The nanobody covered a patch of an ASCH domain-containing protein from Enterobacterales where a lysine-bearing helix met short stretches of strand and loop. Prolines, valines and leucines made much of this surface nonpolar.

Target sequence: MKEILISIKPKYISQILKGNKTIELRKKVGRFFMPNAEIYLYSSSPVKALVAKARIKDVEKVTLKDLNERKADILKAACISEDDFDVYYNGCDSSYLIYLEGVVLFERPLSLAELRHYGFTPPQSFCYLDNELHSFLVAEGLI

Starting nanobody: QVQLQESGGGLVQPGGSLRLSCAASGTLADSVLLGWYRQAPGKERELVASIFLNGSTNYAESVEGRFTISRDNVKNTLYLQMNSLKPEDTAMYYCRDFASDSWGQGTQVTVSS

Predicted complex (target, then binder):
Amino acid sequence: MKEILISIKPKYISQILKGNKTIELRKKVGRFFMPNAEIYLYSSSPVKALVAKARIKDVEKVTLKDLNERKADILKAACISEDDFDVYYNGCDSSYLIYLEGVVLFERPLSLAELRHYGFTPPQSFCYLDNELHSFLVAEGLI
Amino acid sequence: QVQLQESGGGLVQPGGSLRLSCAASGTLADSVLLGWYRQAPGKERELVASIFLNGSTNYAESVEGRFTISRDNVKNTLYLQMNSLKPEDTAMYYCRDFASDSWGQGTQVTVSS
Repeated sequence: MKEILISIKPKYISQILKGNKTIELRKKVGRFFMPNAEIYLYSSSPVKALVAKARIKDVEKVTLKDLNERKADILKAACISEDDFDVYYNGCDSSYLIYLEGVVLFERPLSLAELRHYGFTPPQSFCYLDNELHSFLVAEGLI
Repeated sequence: QVQLQESGGGLVQPGGSLRLSCAASGTLADSVLLGWYRQAPGKERELVASIFLNGSTNYAESVEGRFTISRDNVKNTLYLQMNSLKPEDTAMYYCRDFASDSWGQGTQVTVSS
């Protein structure tokens, strides 16, 4: 099972850490997005740091019709405004709801400058954690 | 909602120090990610430092080693200690709570040669 690294804007990272945001919304996922997968949270610009880990509780593929029927509940659980939701899903037929659990903030953030020493490039959406970066996280006591 | 008010700005000579404060009218204990931004005239706001509830910090390269962000959750106050100030640090400084997307009104820091 591959471990996932996902890029998320700082305001949504904050909502995940507060426990308000329990669902991450994506148009596409990888094949290793499955229950019990470990997922690492990279806070994108301007923070530019790997800050936390979580676990995938479940992944639900939903149609646009399902999204609209459940919109109010989804907006609340994803901590996204209706305007941002509408912009994100313009022209889309379906979505993935990634349910997050077991969120743990790292004892220190790993800056992009540090991560680059391990060949890391911030993904636009997500990537899989390679063995070198995984070993570094273990050595730092972060996992 | 958190309401934020910055203070502690002023005029200082190069090499000097200032300590900025950001007082919250709500509780900062619920604010898991806070930051200090600055905006120089004609430029966009940039993040200079951020701090998580557990005390871990992150800094822009331009200020690392010179600035220190800290928080006091009992006093509901975020701080920015600025040492070895340079003319390039001249800007309006703002505090931010990332989750609520709340900003303060800003405090001016001017470093004159």

All structures here were computed, so every effect on binding is a prediction rather than a measurement. Residues are numbered sequentially along each chain, not by an antibody scheme.

At the start, the binder's V32 in CDR1 lay against the target helix, while F52 and N54 in CDR2 met target L105. In CDR3, F98 rested on target P10 and V47, and the backbone of A99 hydrogen-bonded to target Q15. The binder's framework contributed L47, against target P46 and V47.

The first variant was V32F/L33K. Binder V32 had rested on target S14, L17 and K18, while L33 only grazed target P10, S14 and V47. The result was a large predicted loss, with no reliable binding pose. A bulky ring may have crowded the helix, or the new lysine may have put a charge in nonpolar surroundings.

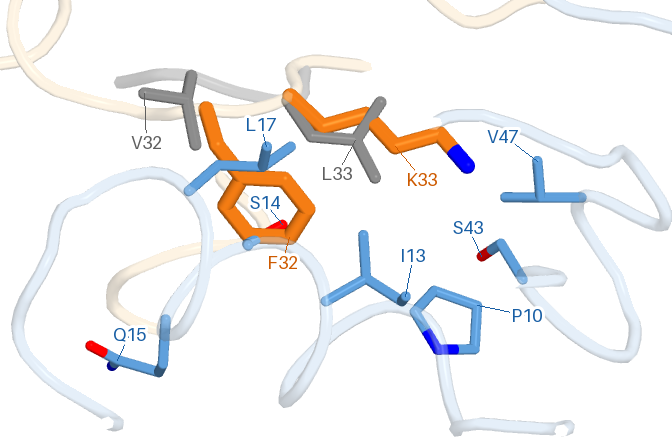
V32F/L33K laid onto the earlier pose near target P10, S14, L17 and V47, with old side chains gray, new ones orange and target residues blue. These views use one predicted model apiece and draw its polar contacts as dashes; some don't hold up in repeat predictions, and the text doesn't count them.

F52L/S56V changed CDR2, where F52 had nestled among target L17, V51 and L105, and S56 had leaned on target R108. Predicted binding was far weaker, and the nanobody could not be placed with confidence. Leucine may have filled the nonpolar patch less fully than the ring, though the two swaps could not be separated here.

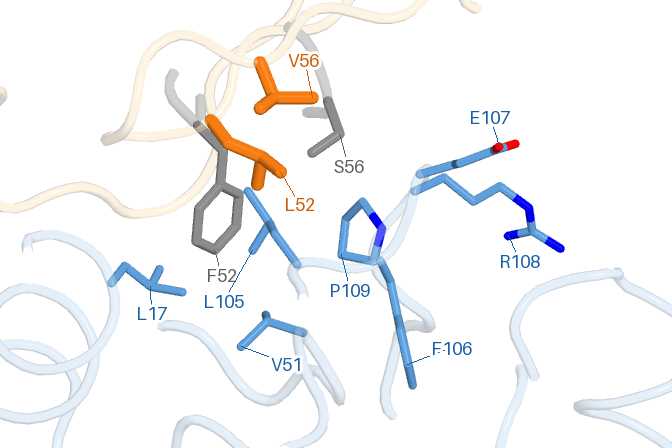
F52L/S56V with target L17, V51, L105 and R108.

F98I replaced the CDR3 ring that had covered target P10 and V47. This single swap was expected to reduce affinity. No dependable pose emerged, but since isoleucine is also hydrophobic, the ring's breadth or flat shape probably mattered.

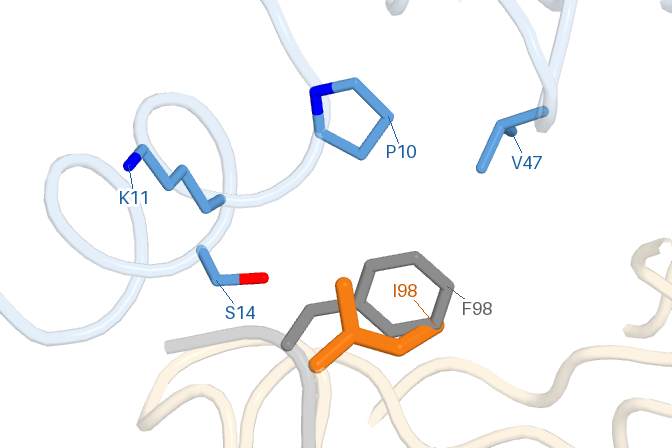
F98I laid onto the earlier pose beside target P10, K11, S14 and V47.

V32P/D101E paired a swap at the valine facing target S14, L17 and K18 with one at a CDR3 aspartate that had no consistent partner. It gave a predicted gain and became the working design. P32 kept the valine's contacts, and E101 formed a salt bridge with target K11. Glutamate's extra methylene plausibly supplied the reach, and proline may have stiffened CDR1, but neither swap was tested alone.

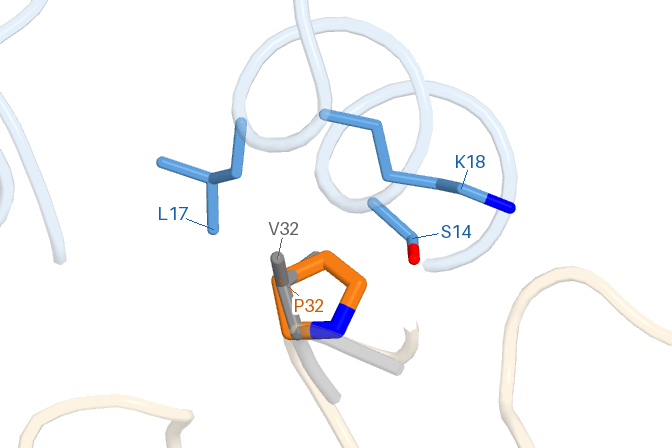
V32P with target S14, L17 and K18.

P32D/F98M exchanged that proline on the target helix along with the phenylalanine over target P10 and V47. The pair was predicted to be severely damaging and left the pose uncertain. Aspartate may have been costly to bury beside target L17, even with K18 nearby, and flexible methionine may have been a poor substitute for a rigid ring.

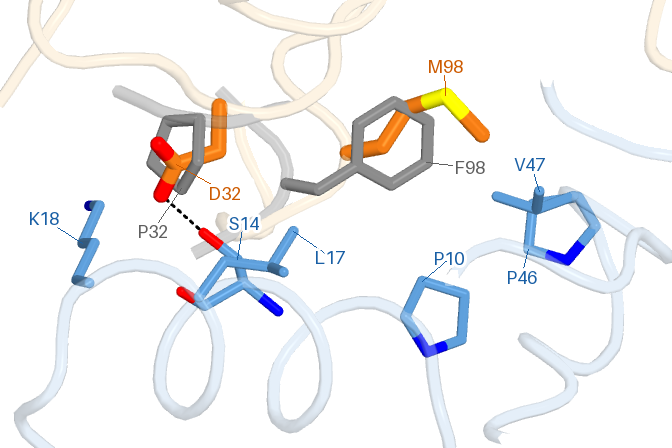
P32D/F98M with target P10, S14, L17, K18 and V47.

In N58E/F98Q, the same ring was swapped together with binder N58, which had originally hydrogen-bonded to the backbone of target V47 but lay against P109 in the working design. Affinity was expected to fall sharply. There was no trustworthy pose to inspect, though both swaps put strongly polar groups where the partners had been nonpolar, a likely penalty.

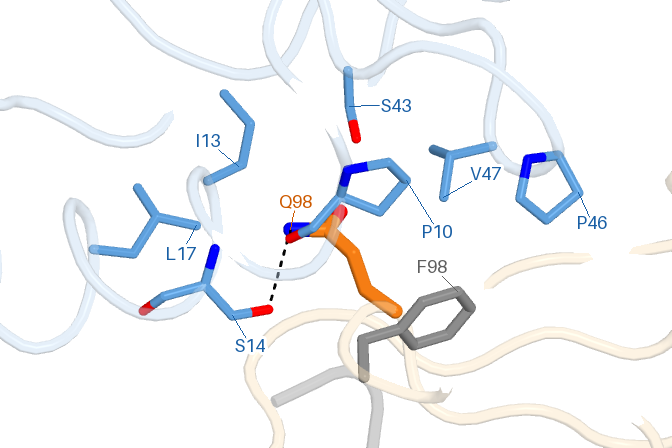
F98Q with target P10, S14, P46 and V47.

L33I/F52Y altered the branching of a leucine that skimmed target P10, S14 and V47, and added a hydroxyl to the ring now seated among target L17, V51, L105 and P109. A large predicted loss followed, without a credible placement. The hydroxyl may have lacked room or a hydrogen-bond partner, although isoleucine could also have disturbed CDR1.

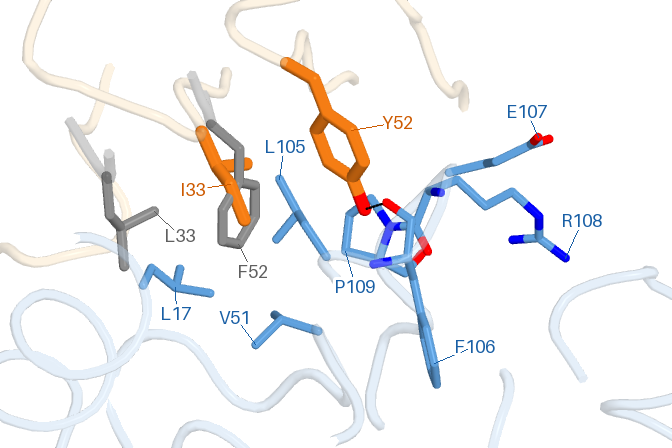
The L33I/F52Y variant near target L17, V51, L105 and P109.

F52Y/F98Y put hydroxyls on both rings, one facing the patch around target V51 and the other facing P10 and V47. Predicted binding was much weaker, and the pose was again unresolved. Both variants carrying Y52 had fared badly, suggesting that its site disfavored a polar tip, though each included another swap.

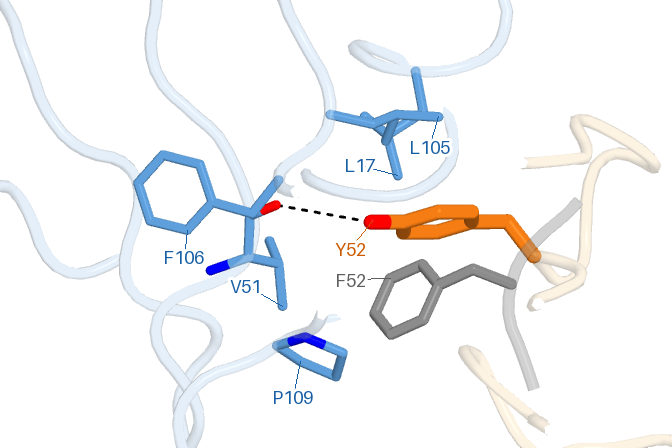
F52Y with target L17, V51, L105, F106 and P109.

A99V/E101Y enlarged an alanine that by now only brushed target K11, S14 and Q15, and replaced the glutamate paired with K11. It was predicted to be highly damaging, and no contacts could be assigned reliably. Tyrosine could not preserve the salt bridge, and branched valine may have crowded the helix.

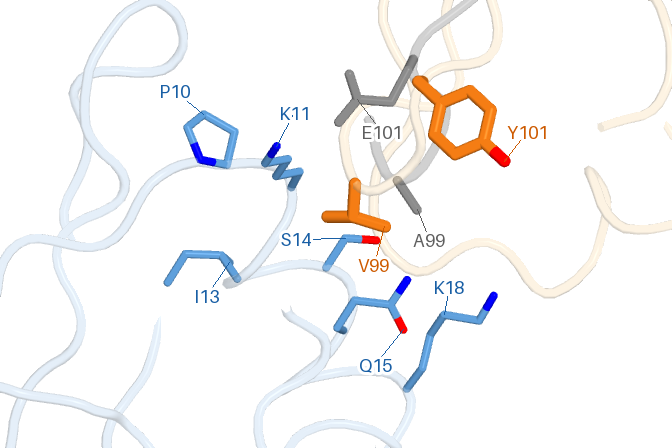
A99V/E101Y laid onto the earlier pose near target K11, S14 and Q15.

D30F/P32H brought two aromatic side chains into CDR1, where D30 had just reached target K18 and P32 had sat against S14, L17 and K18. The swaps were expected to reduce affinity greatly, and the model settled on no convincing pose. As with V32F, a large ring at position 32 may have fitted poorly, but the lost negative charge near target K18 could also have contributed.

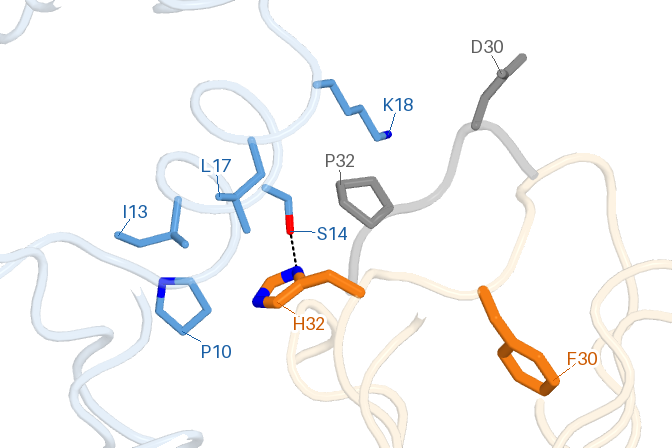
D30F/P32H with target S14, L17 and K18.

P32G/D97N removed the proline ring from its place against the helix and neutralized an aspartate in faint contact with target S14. The pair was predicted to be tolerated, with binding about unchanged, and was not carried forward. G32 only grazed the proline's former partners, and N97 had no lasting contact. However, binder D30 and L33 gained backbone hydrogen bonds to target K18 and S14, respectively, and L33 settled against S14. These new contacts may have offset the lost packing.

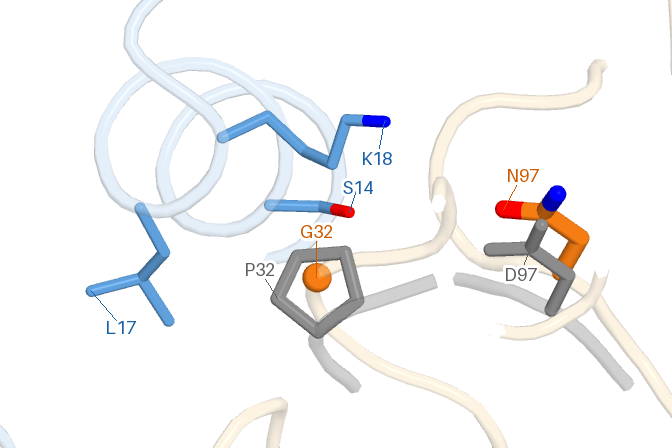
P32G/D97N with target S14, L17 and K18.

N58V changed only the CDR2 asparagine lying against target P109. It was expected to enhance affinity and joined the working design. V58 kept that contact, and binder S56 now also rested on P109. A small hydrocarbon side chain probably suited the proline ring better than an amide did, consistent with the poor showing of the variant carrying N58E.

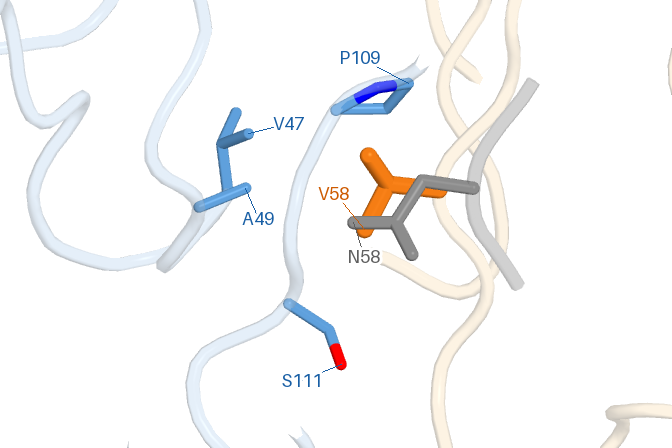
N58V with target V47, A49, P109 and S111.

L33Q/E101Y swapped the leucine loosely adjoining target P10, S14 and V47, together with the glutamate bridging to target K11. Predicted binding was far weaker. Q33 kept the same light contacts, while Y101 lay along K11 and hydrogen-bonded to it. Losing the charge pair would fit both E101Y variants, but a polar glutamine near target P10 and V47 might also have been costly.

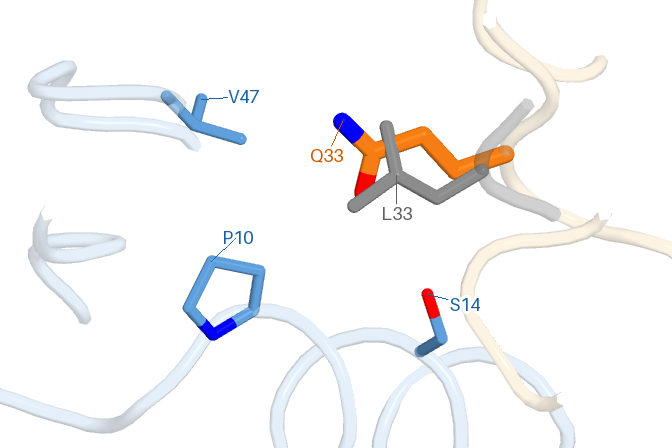
L33Q with target P10, S14 and V47.

F52L was then made alone, at the ring contacting target L17, V51, L105 and P109. The outcome was a predicted loss. Leucine retained V51, L105 and P109 but no longer rested on L17, suggesting that it took the larger ring to span the patch.

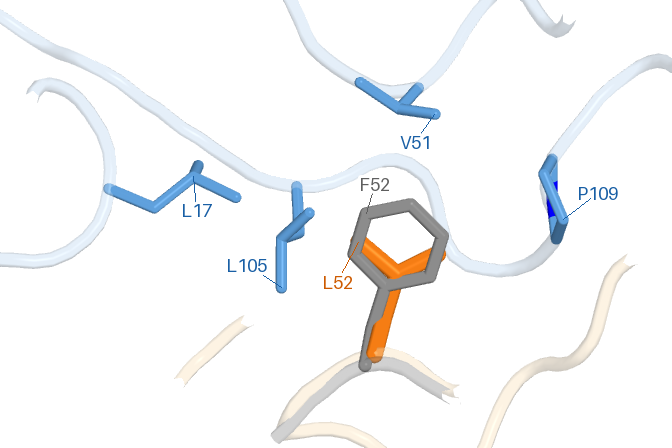
F52L with target L17, V51, L105 and P109.

S56G/A99G removed two small side chains, the serine against target P109 and the alanine lightly touching target K11, S14 and Q15. This was predicted to be strongly advantageous, and both swaps were kept. G56 only skimmed P109, and G99 stayed in light contact with the helix, so the local contacts did not explain the gain. Glycine may have allowed backbone conformations that seated the loops better, but which swap mattered was unresolved.

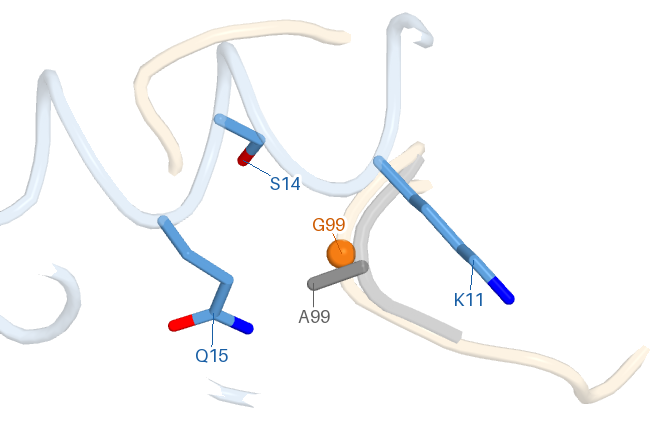
A99G with target K11, S14 and Q15.

The best design overall carried V32P/S56G/N58V/A99G/D101E, with a confidently modeled interface and far stronger predicted binding than the starting nanobody.

Final sequence: QVQLQESGGGLVQPGGSLRLSCAASGTLADSPLLGWYRQAPGKERELVASIFLNGGTVYAESVEGRFTISRDNVKNTLYLQMNSLKPEDTAMYYCRDFGSESWGQGTQVTVSS

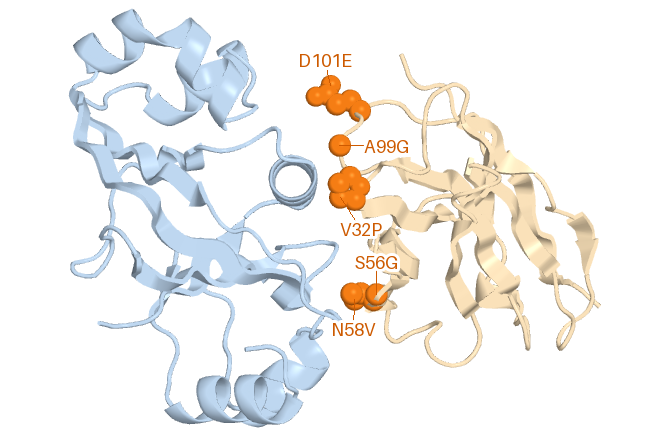
The whole final complex, with the target pale blue, the binder pale orange and side chains that differ from the start as orange spheres.

Taken together, the predictions favored a nonpolar interface built around two binder phenylalanines, F52 across target L17, V51, L105 and P109, and F98 over target P10 and V47. Every variant replacing either did worse, including a single aliphatic swap at each. Around them, binder L33 met target P10 in the final model, L47 covered target P46 and V47, and N54 lay on target L105 while hydrogen-bonding to the F106 backbone. L47 and N54 were never varied.

Elsewhere on the binder, the predictions favored compact residues: proline at 32 against the helix, valine at 58 against target P109, and glycines at 56 and 99, tested as a pair. Glutamate at 101 was also worth keeping, although its salt bridge to target K11 was not among the final model's main contacts. The changes to avoid, judged mostly from paired swaps, were bulk or charge at 32, polar residues at 33, a larger side chain at 99, tyrosine at 101, and any loss of ring or added polarity at 52 and 98.